The binder, a nanobody, covers a surface of Na(+)-translocating NADH-quinone reductase subunit F formed by one face of a helix, the strand beside it and a few neighbouring side chains. All effects on binding described here are predicted by computation, as are the structures, and nothing has been measured.

The target sequence is: MEFTEEELHYMAMNFIGEELQKMGFEFLAVNSKLKKHPQFVTYKKNEKNIFVLVQASLPPDDYTRLPAIASKMVAHAREQDARVWFAGVGITHADDLSRKPVKGEAYKLLFNGFNFLS

The starting nanobody is: QVQLVETGGGLVQPGGSLRLSCTASGYTSRHFVYNWVRQAPGKGLEWLSGIRGDGGETYYVDSVKGRFTISRDNAKNTLYLQMNSLQPDDTAVYFCARGFGHGTADGFSYWGQGTQVTVSS

Predicted starting complex, target first:
């Protein structure tokens, strides 16, 4: 049984939200619905706010590839005196990174760190 | 550090009621979604219900609508699940979980230890 796009999106957001919290960020806004951007707006005292783009990807797609909206988001964030980070999350079957994940079977999240777009 | 602790499970007769509690510690945000998930004997995880951290929006799987009510006391950082009209197939370990979405039992990083609910005559 395959995961829906919404389920994959929530899985990626949960993972990235935890990473952001571990780094000491607080959340000013969270947009968890598909195609609502940015997925997070973060706050940390004495730092600019960060618009965080989160994208779940499945094999064979490159989970590190910037989303098409990246340059528009950078321009928008600049108007708000904020930075933009991208977090690409690959979601695969645990047994084979080239396989798509299957409900009820082990899966793996691939994340190569935040890409600082501004 | 974030910790979730469930209480309130137990043995109840068919048709009975129980109220589960889940107390969260650590950082809180109105943007989190707190969820109840259960696992019946020999079965996978089943998402049941979710509520936003500000208590505004609530979500339910169709099979429990009208019987279960999720709520939250923001001052106590405590999540509740009121379960009415319990039947034997509601027997499960009930977990609370925190994330940024609802409707799936997968992908949560913060889980409680679970509390057993047994419905038996």
């Amino acid at each position: 049984m395959e995961f829906t796009e919404e389920e994959l999106h929530y899985m990626a957001m949960n993972f990235i939200g935890e990473e952001l919290q571990k780094m000491g960020f607080e959340f000013l806004a969270v947009n968890s619905k598909l195609k609502k951007h940015p997925q997070f707006v973060t706050y940390k005292k004495n730092e600019k706010n960060i618009f965080v783009l989160v994208q779940a990807s499945l094999p064979p797609d490159d989970y590190t590839r910037l989303p098409a909206i990246a340059s528009k988001m950078v321009a928008h964030a600049r108007e708000q005196d904020a930075r933009v980070w991208f977090a690409g999350v690959g979601i695969t079957h645990a047994d084979d990174l080239s396989r798509k994940p299957v409900k009820g079977e082990a899966y793996k999240l691939l994340f190569n760190g935040f890409n600082f777009l501004s | 550090q974030v910790q979730l602790v469930e209480t309130g499970g137990g043995l109840v007769q068919p048709g009975g009621s129980l109220r589960l509690s889940c107390t969260a510690s650590g950082y809180t945000s109105r943007h989190f979604v707190y969820n109840w998930v259960r696992q019946a004997p020999g079965k996978g995880l089943e998402w049941l219900s979710g509520i936003r951290g500000d208590g505004g929006e609530t979500y339910y799987v169709d099979s429990v609508k009208g019987r279960f009510t999720i709520s939250r006391d923001n001052a106590k950082n405590t999540l509740y699940l009121q379960m009415n009209s319990l039947q034997p197939d509601d027997t499960a370990v009930y977990f609370c979980a925190r994330g940024f979405g609802h409707g799936t039992a997968d992908g949560f990083s913060y889980w409680g230890q679970g509390t057993q609910v047994t419905v038996s005559s």

Residues are numbered sequentially along each chain, not by an antibody scheme. At the start, the binder's CDR1 loop lies along the target strand from Glu26 to Val30. CDR3 follows the target helix past Glu7, Asn14 and Glu18, with its Phe100 reaching between helix and strand. Each trial modifies the best design so far, called the baseline.

Trial 1 is F32Y in CDR1, where the original phenylalanine rests against target Phe27. The predicted effect is positive, and F32Y enters the baseline. Tyr32 now lies against target Glu18 and hydrogen-bonds to it, although binder Tyr27 and Arg98 lose their hydrogen bonds to the target. The likely advantage is that tyrosine keeps an aromatic ring while offering a hydroxyl to the carboxylate.

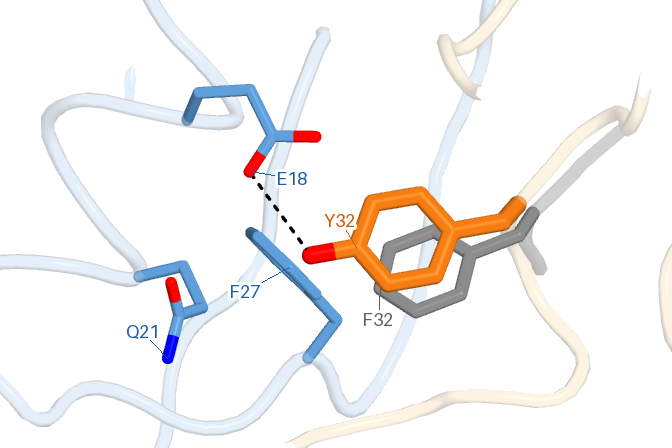
F32Y is shown with the old side chain in gray, the new one in orange and target Glu18, Gln21 and Phe27 in blue. Throughout, dashed lines are the polar contacts of just the one model drawn; only those that persist from model to model count as bonds in the text.

Trial 2 pairs Y27L with H31F in CDR1. Tyr27 touches target Gln21, Glu26 and Phe27, while His31 lies along the strand and hydrogen-bonds to the backbone of target Leu28. The result is a large predicted loss, so the baseline stands. Leu27 reaches only target Gln21, Phe31 covers the strand without the hydrogen bond, and binder Tyr32 leaves target Glu18. Losing the broad tyrosine ring may be the cost, but the substitutions are not tested separately.

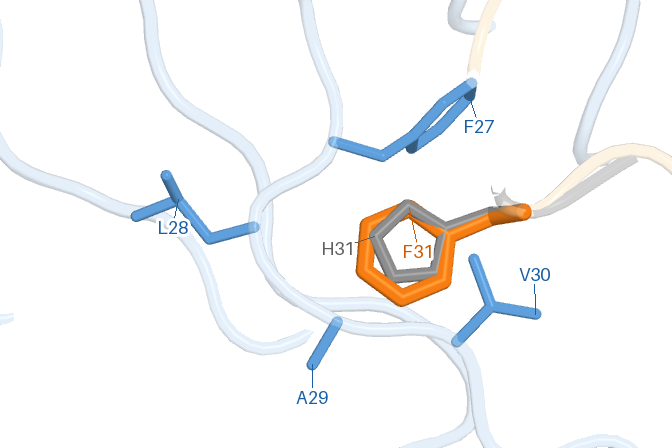
H31F is shown beside target Phe27, Leu28, Ala29 and Val30.

Trial 3, H102M, replaces a CDR3 histidine that only grazes target Tyr10. The modelled interface deteriorates, and histidine stays. Methionine is just as marginal a partner for that tyrosine, so the contacts do not explain the loss.

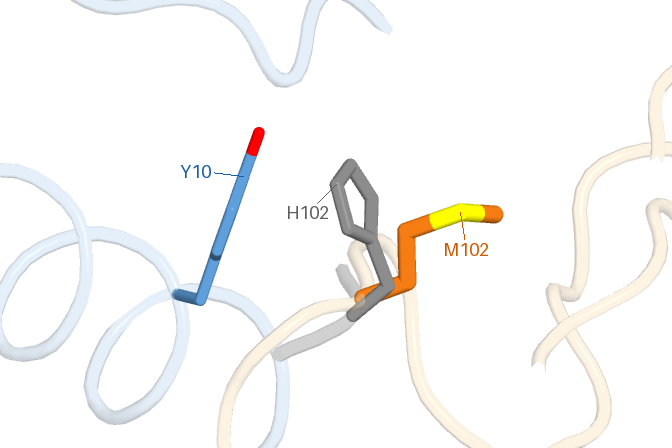
H102M is shown near target Tyr10.

Trial 4 combines Y32H, at the tyrosine bonded to target Glu18, with F108N, at a CDR3 residue that scarcely reaches target Asn14. The pair is predicted to be very harmful and is dropped. His32 hydrogen-bonds to target Gln21 instead, and Asn108 remains peripheral. Giving up the glutamate contact is a plausible cause, though the phenylalanine could also matter by supporting its own loop.

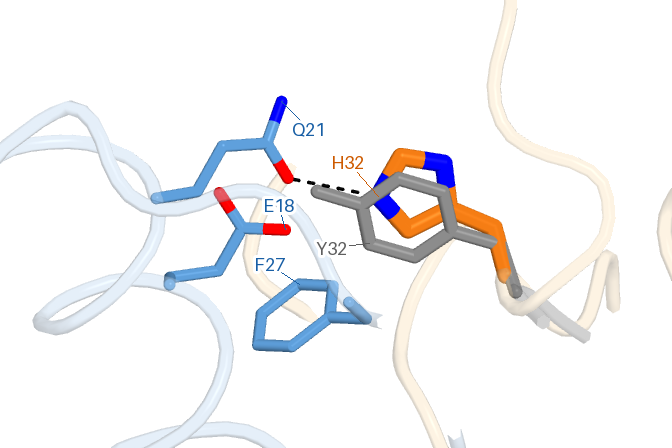
Y32H is shown with target Glu18, Gln21 and Phe27.

In trial 5, H31F returns alongside S109Q in CDR3. His31 has its hydrogen bond to the target strand, and Ser109 touches target Glu18. There is a predicted gain, and both substitutions join the baseline. Phe31 spreads over target Phe27 through Val30, Gln109 reaches target Phe15 as well as Glu18, and binder Tyr27 and Tyr32 each add a contact with target Phe27. Broader packing probably outweighs the histidine's lost bond. Neither substitution can take sole credit, but Phe31 is evidently compatible with a better model, which casts more suspicion on Y27L in trial 2.

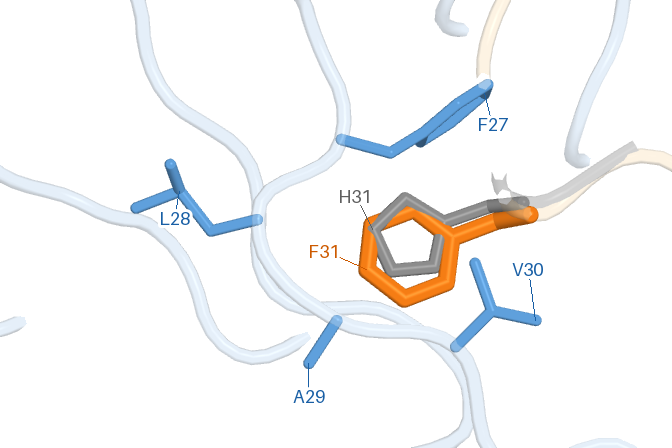
H31F is shown against the target strand from Phe27 to Val30.

Trial 6 makes Y32M and G99A. In this baseline Tyr32 leans on target Phe27, and Gly99 in CDR3 only brushes target Asn14. The predicted effect is strongly negative, and neither is kept. Met32 finds no stable partner, Ala99 adds almost nothing, and binder Tyr27 comes away from target Phe27. Both trials that replace Tyr32 fare badly, suggesting that its ring and hydroxyl suit the site, although each includes a second change.

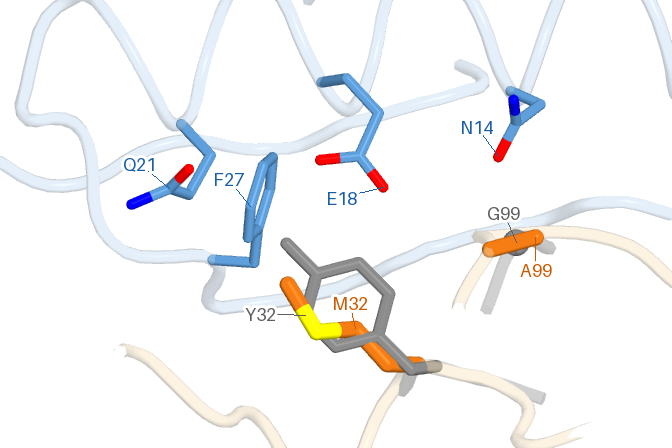
Y32M and G99A are shown with target Asn14, Glu18, Gln21 and Phe27.

Trial 7 is G107V, at a CDR3 glycine whose backbone hydrogen-bonds to target Asn14 and Tyr107. It is predicted to be harmful, leaving the baseline unchanged. Valine gains packing against target Glu7, Tyr10 and Met11, but the bond to target Tyr107 disappears and binder Tyr27 loses its hold on the strand. A side chain here may alter the loop's shape or shift the whole nanobody enough to outweigh the added contacts.

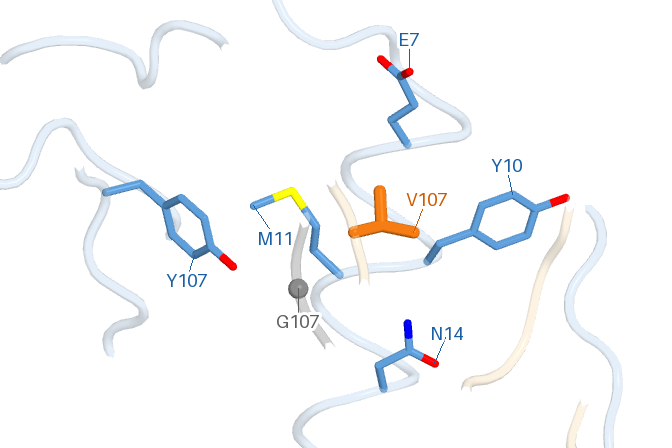
G107V is shown among target Glu7, Tyr10, Met11, Asn14 and Tyr107.

Trial 8 brings R98N and Q109W into CDR3. Arg98 now forms a salt bridge with target Glu18, and Gln109 lies against target Phe15 and Glu18. The modelled interface deteriorates sharply, so both are discarded. Asn98 makes no lasting contact, Trp109 merely skims target Asn14, and binder Tyr27 again leaves the strand. Removing a positive charge beside the glutamate could be responsible, as could a poor fit for the bulky tryptophan.

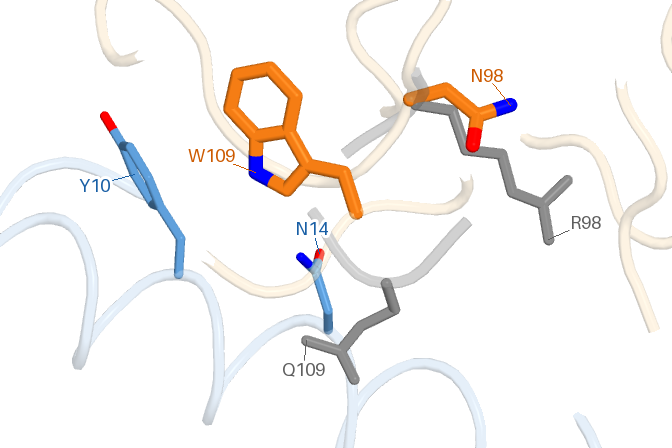
R98N and Q109W are shown near target Tyr10 and Asn14, with the old binder laid onto the new pose.

Trial 9 couples T104N with G107L. In CDR3, Thr104 touches target Glu7, and Gly107 makes its backbone bonds to target Asn14 and Tyr107. This gives a predicted loss, and the baseline holds. Asn104 hydrogen-bonds to target Glu7 and Leu107 meets target Glu7 and Tyr10, but binder Phe100 gives up contacts with target Gly17 and Ser32. As with valine, filling the glycine position seems to disturb the fit elsewhere, though T104N may contribute.

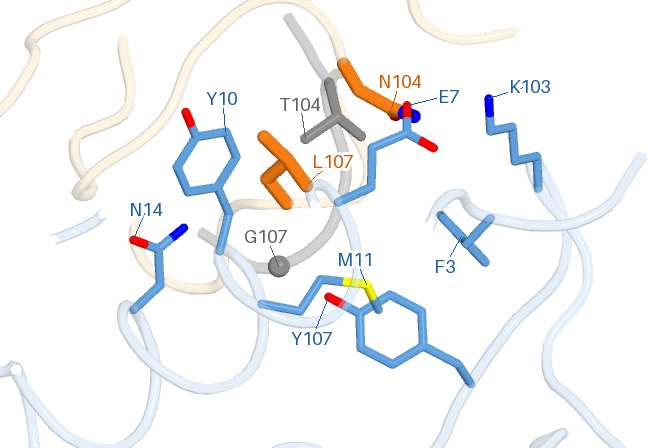
T104N and G107L are shown with target residues including Glu7, Tyr10, Asn14 and Tyr107.

Trial 10 introduces G101Y and T104L in CDR3. Gly101 has only fleeting contact with target Tyr10 and Asn14, while Thr104 rests on target Glu7. The modelled interface improves, and both substitutions are carried forward. Tyr101 sits against target Tyr10 and Ser32, and Leu104 spans target Glu7, Tyr10 and Met11. Covering the helix's aromatic and methionine side chains with nonpolar groups probably makes up for a few contacts lost elsewhere.

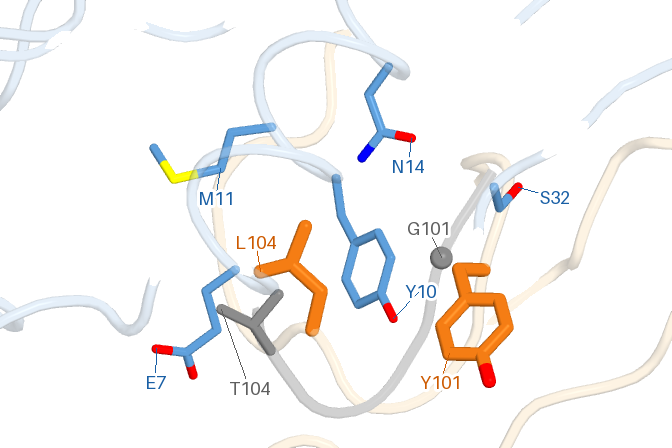
G101Y and T104L are shown with target Glu7, Tyr10, Met11, Asn14 and Ser32.

Trial 11 tests G107A with Q109S. The glycine's backbone bonds to target Asn14, and the glutamine covers target Phe15 and Glu18. The predicted effect is negative, so neither is adopted. Ala107 keeps the bond and touches target Met11, but binder Leu104 loses that same methionine, and Ser109 hardly reaches the target. Competition for the methionine and the shorter reach of serine are both possible causes.

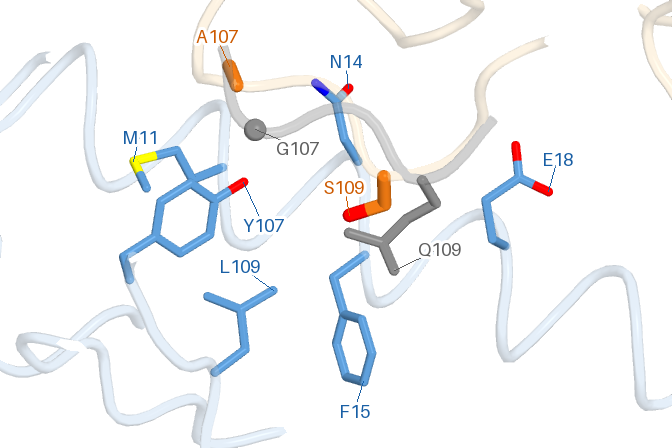
G107A and Q109S are shown with target residues including Met11, Asn14, Phe15 and Glu18.

Trial 12, Y101T, replaces the ring lying against target Tyr10 and Ser32. The substitution is predicted to be harmless but brings no clear gain, so the baseline keeps tyrosine. Thr101 still touches target Tyr10 and adds a hydrogen bond to target Asn14, while binder Phe100 and Gly107 each lose a backbone bond. These changes appear to cancel, implying that this position does not need an aromatic ring.

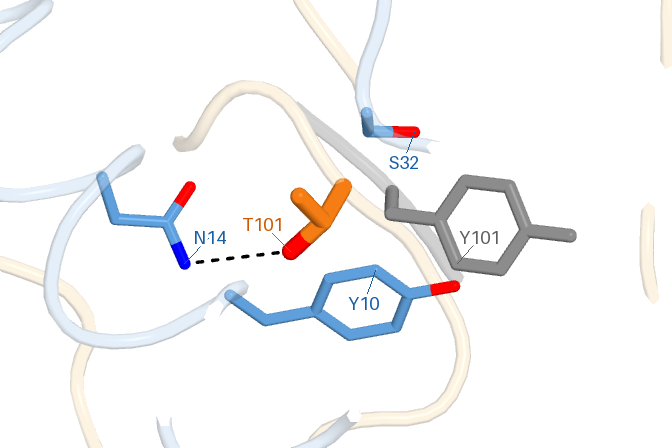
Y101T is shown beside target Tyr10, Asn14 and Ser32.

Trial 13 makes Y27V and F100G. Tyr27 covers target Gln21, Glu26 and Phe27. Phe100 nestles among target Asn14, Gly17, Phe27, Val30 and Phe40, with backbone bonds to Asn14 and Ser32. A large predicted loss follows, and the pair is rejected. The nanobody can no longer be placed reliably on the target, so there are no new contacts to interpret. Stripping away both rings presumably removes much of the packing that positions it.

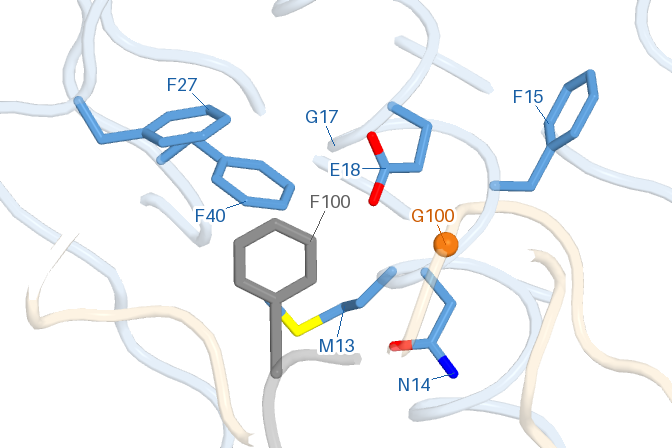
F100G is shown near target Asn14, Gly17, Phe27 and Phe40, with the variant laid onto the earlier design's pose.

Trial 14 takes G107A alone, again at the glycine bonded to target Asn14. The modelled interface deteriorates, and glycine remains. Alanine retains the bond and reaches target Met11, but binder Phe100 and Tyr101 lose contacts with target Ser32, and binder Leu104 leaves target Tyr10. The loss in trial 11 therefore need not depend on Q109S. Since even a methyl group is unfavorable, the loop probably relies on glycine's small size or backbone freedom.

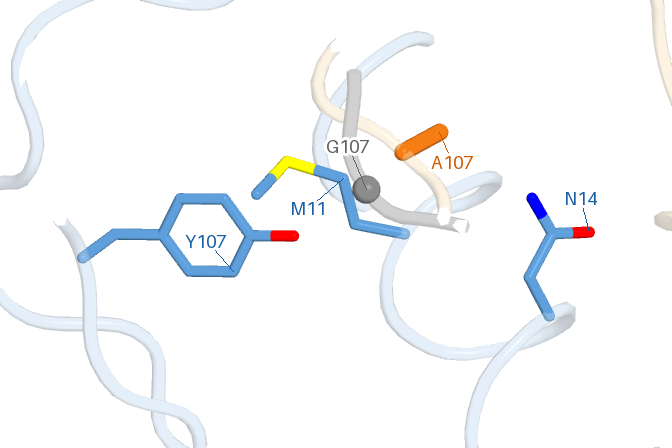
G107A is shown with target Met11, Asn14 and Tyr107.

Trial 15 is F100V, changing only the ring seated against target Gly17, Phe27, Val30 and Phe40. It is predicted to be severely harmful and is not retained. No dependable binding arrangement emerges. Valine is hydrophobic but likely too short to bridge helix and strand, and shrinking this side chain could likewise be enough to account for trial 13.

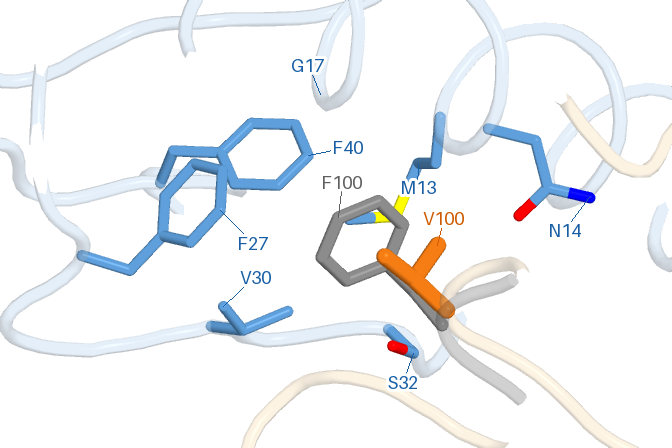
F100V is shown among target Gly17, Phe27, Val30 and Phe40, with the variant laid onto the earlier design's pose.

Trial 16, D106M, alters a CDR3 aspartate in only faint contact with target Met11 and Tyr107. The predicted loss is large, and the baseline is kept. The variant's position on the target becomes uncertain, which such sparse contacts do not explain. Aspartate may help shape the loop or suit a site exposed to water, but that is conjecture.

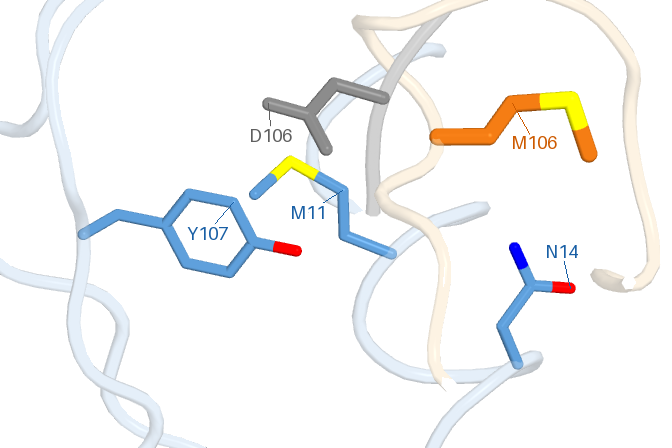
D106M is shown near target Met11, Asn14 and Tyr107.

The best design overall is the one from trial 10, carrying H31F, F32Y, G101Y, T104L and S109Q. It shows a large predicted gain over the start, and its interface is modelled with confidence.

Its sequence is: QVQLVETGGGLVQPGGSLRLSCTASGYTSRFYVYNWVRQAPGKGLEWLSGIRGDGGETYYVDSVKGRFTISRDNAKNTLYLQMNSLQPDDTAVYFCARGFYHGLADGFQYWGQGTQVTVSS

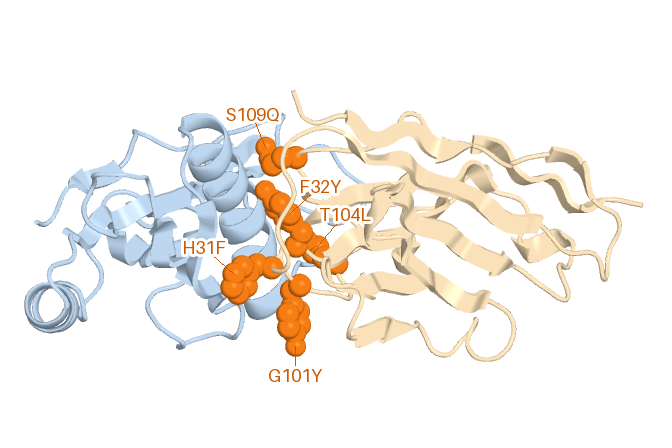
The final complex is shown with the target in pale blue, the binder in pale orange and the side chains that differ from the start as orange spheres.

Against this target, the predictions favor a large aromatic side chain at binder position 100, seated between helix and strand. They also favor an aromatic CDR1, with Tyr27 and Phe31 along the strand and Tyr32 offering its hydroxyl to target Glu18. Binder Arg98 supplies that glutamate with an opposite charge, while binder Gln109 and Tyr110 pack around it. Near target Tyr10 and Met11, the preferred design has a nonpolar leucine at binder position 104, and either tyrosine or threonine serves at 101. The evidence for binder positions 27, 31, 98, 104 and 109 comes from paired substitutions and is less certain.

The models argue against shrinking binder Phe100, adding a side chain at Gly107, or putting methionine in place of His102 or Asp106, however little those two touch the target. They favor extra packing on the helix where it leaves the central phenylalanine seated and CDR1 lying along the strand.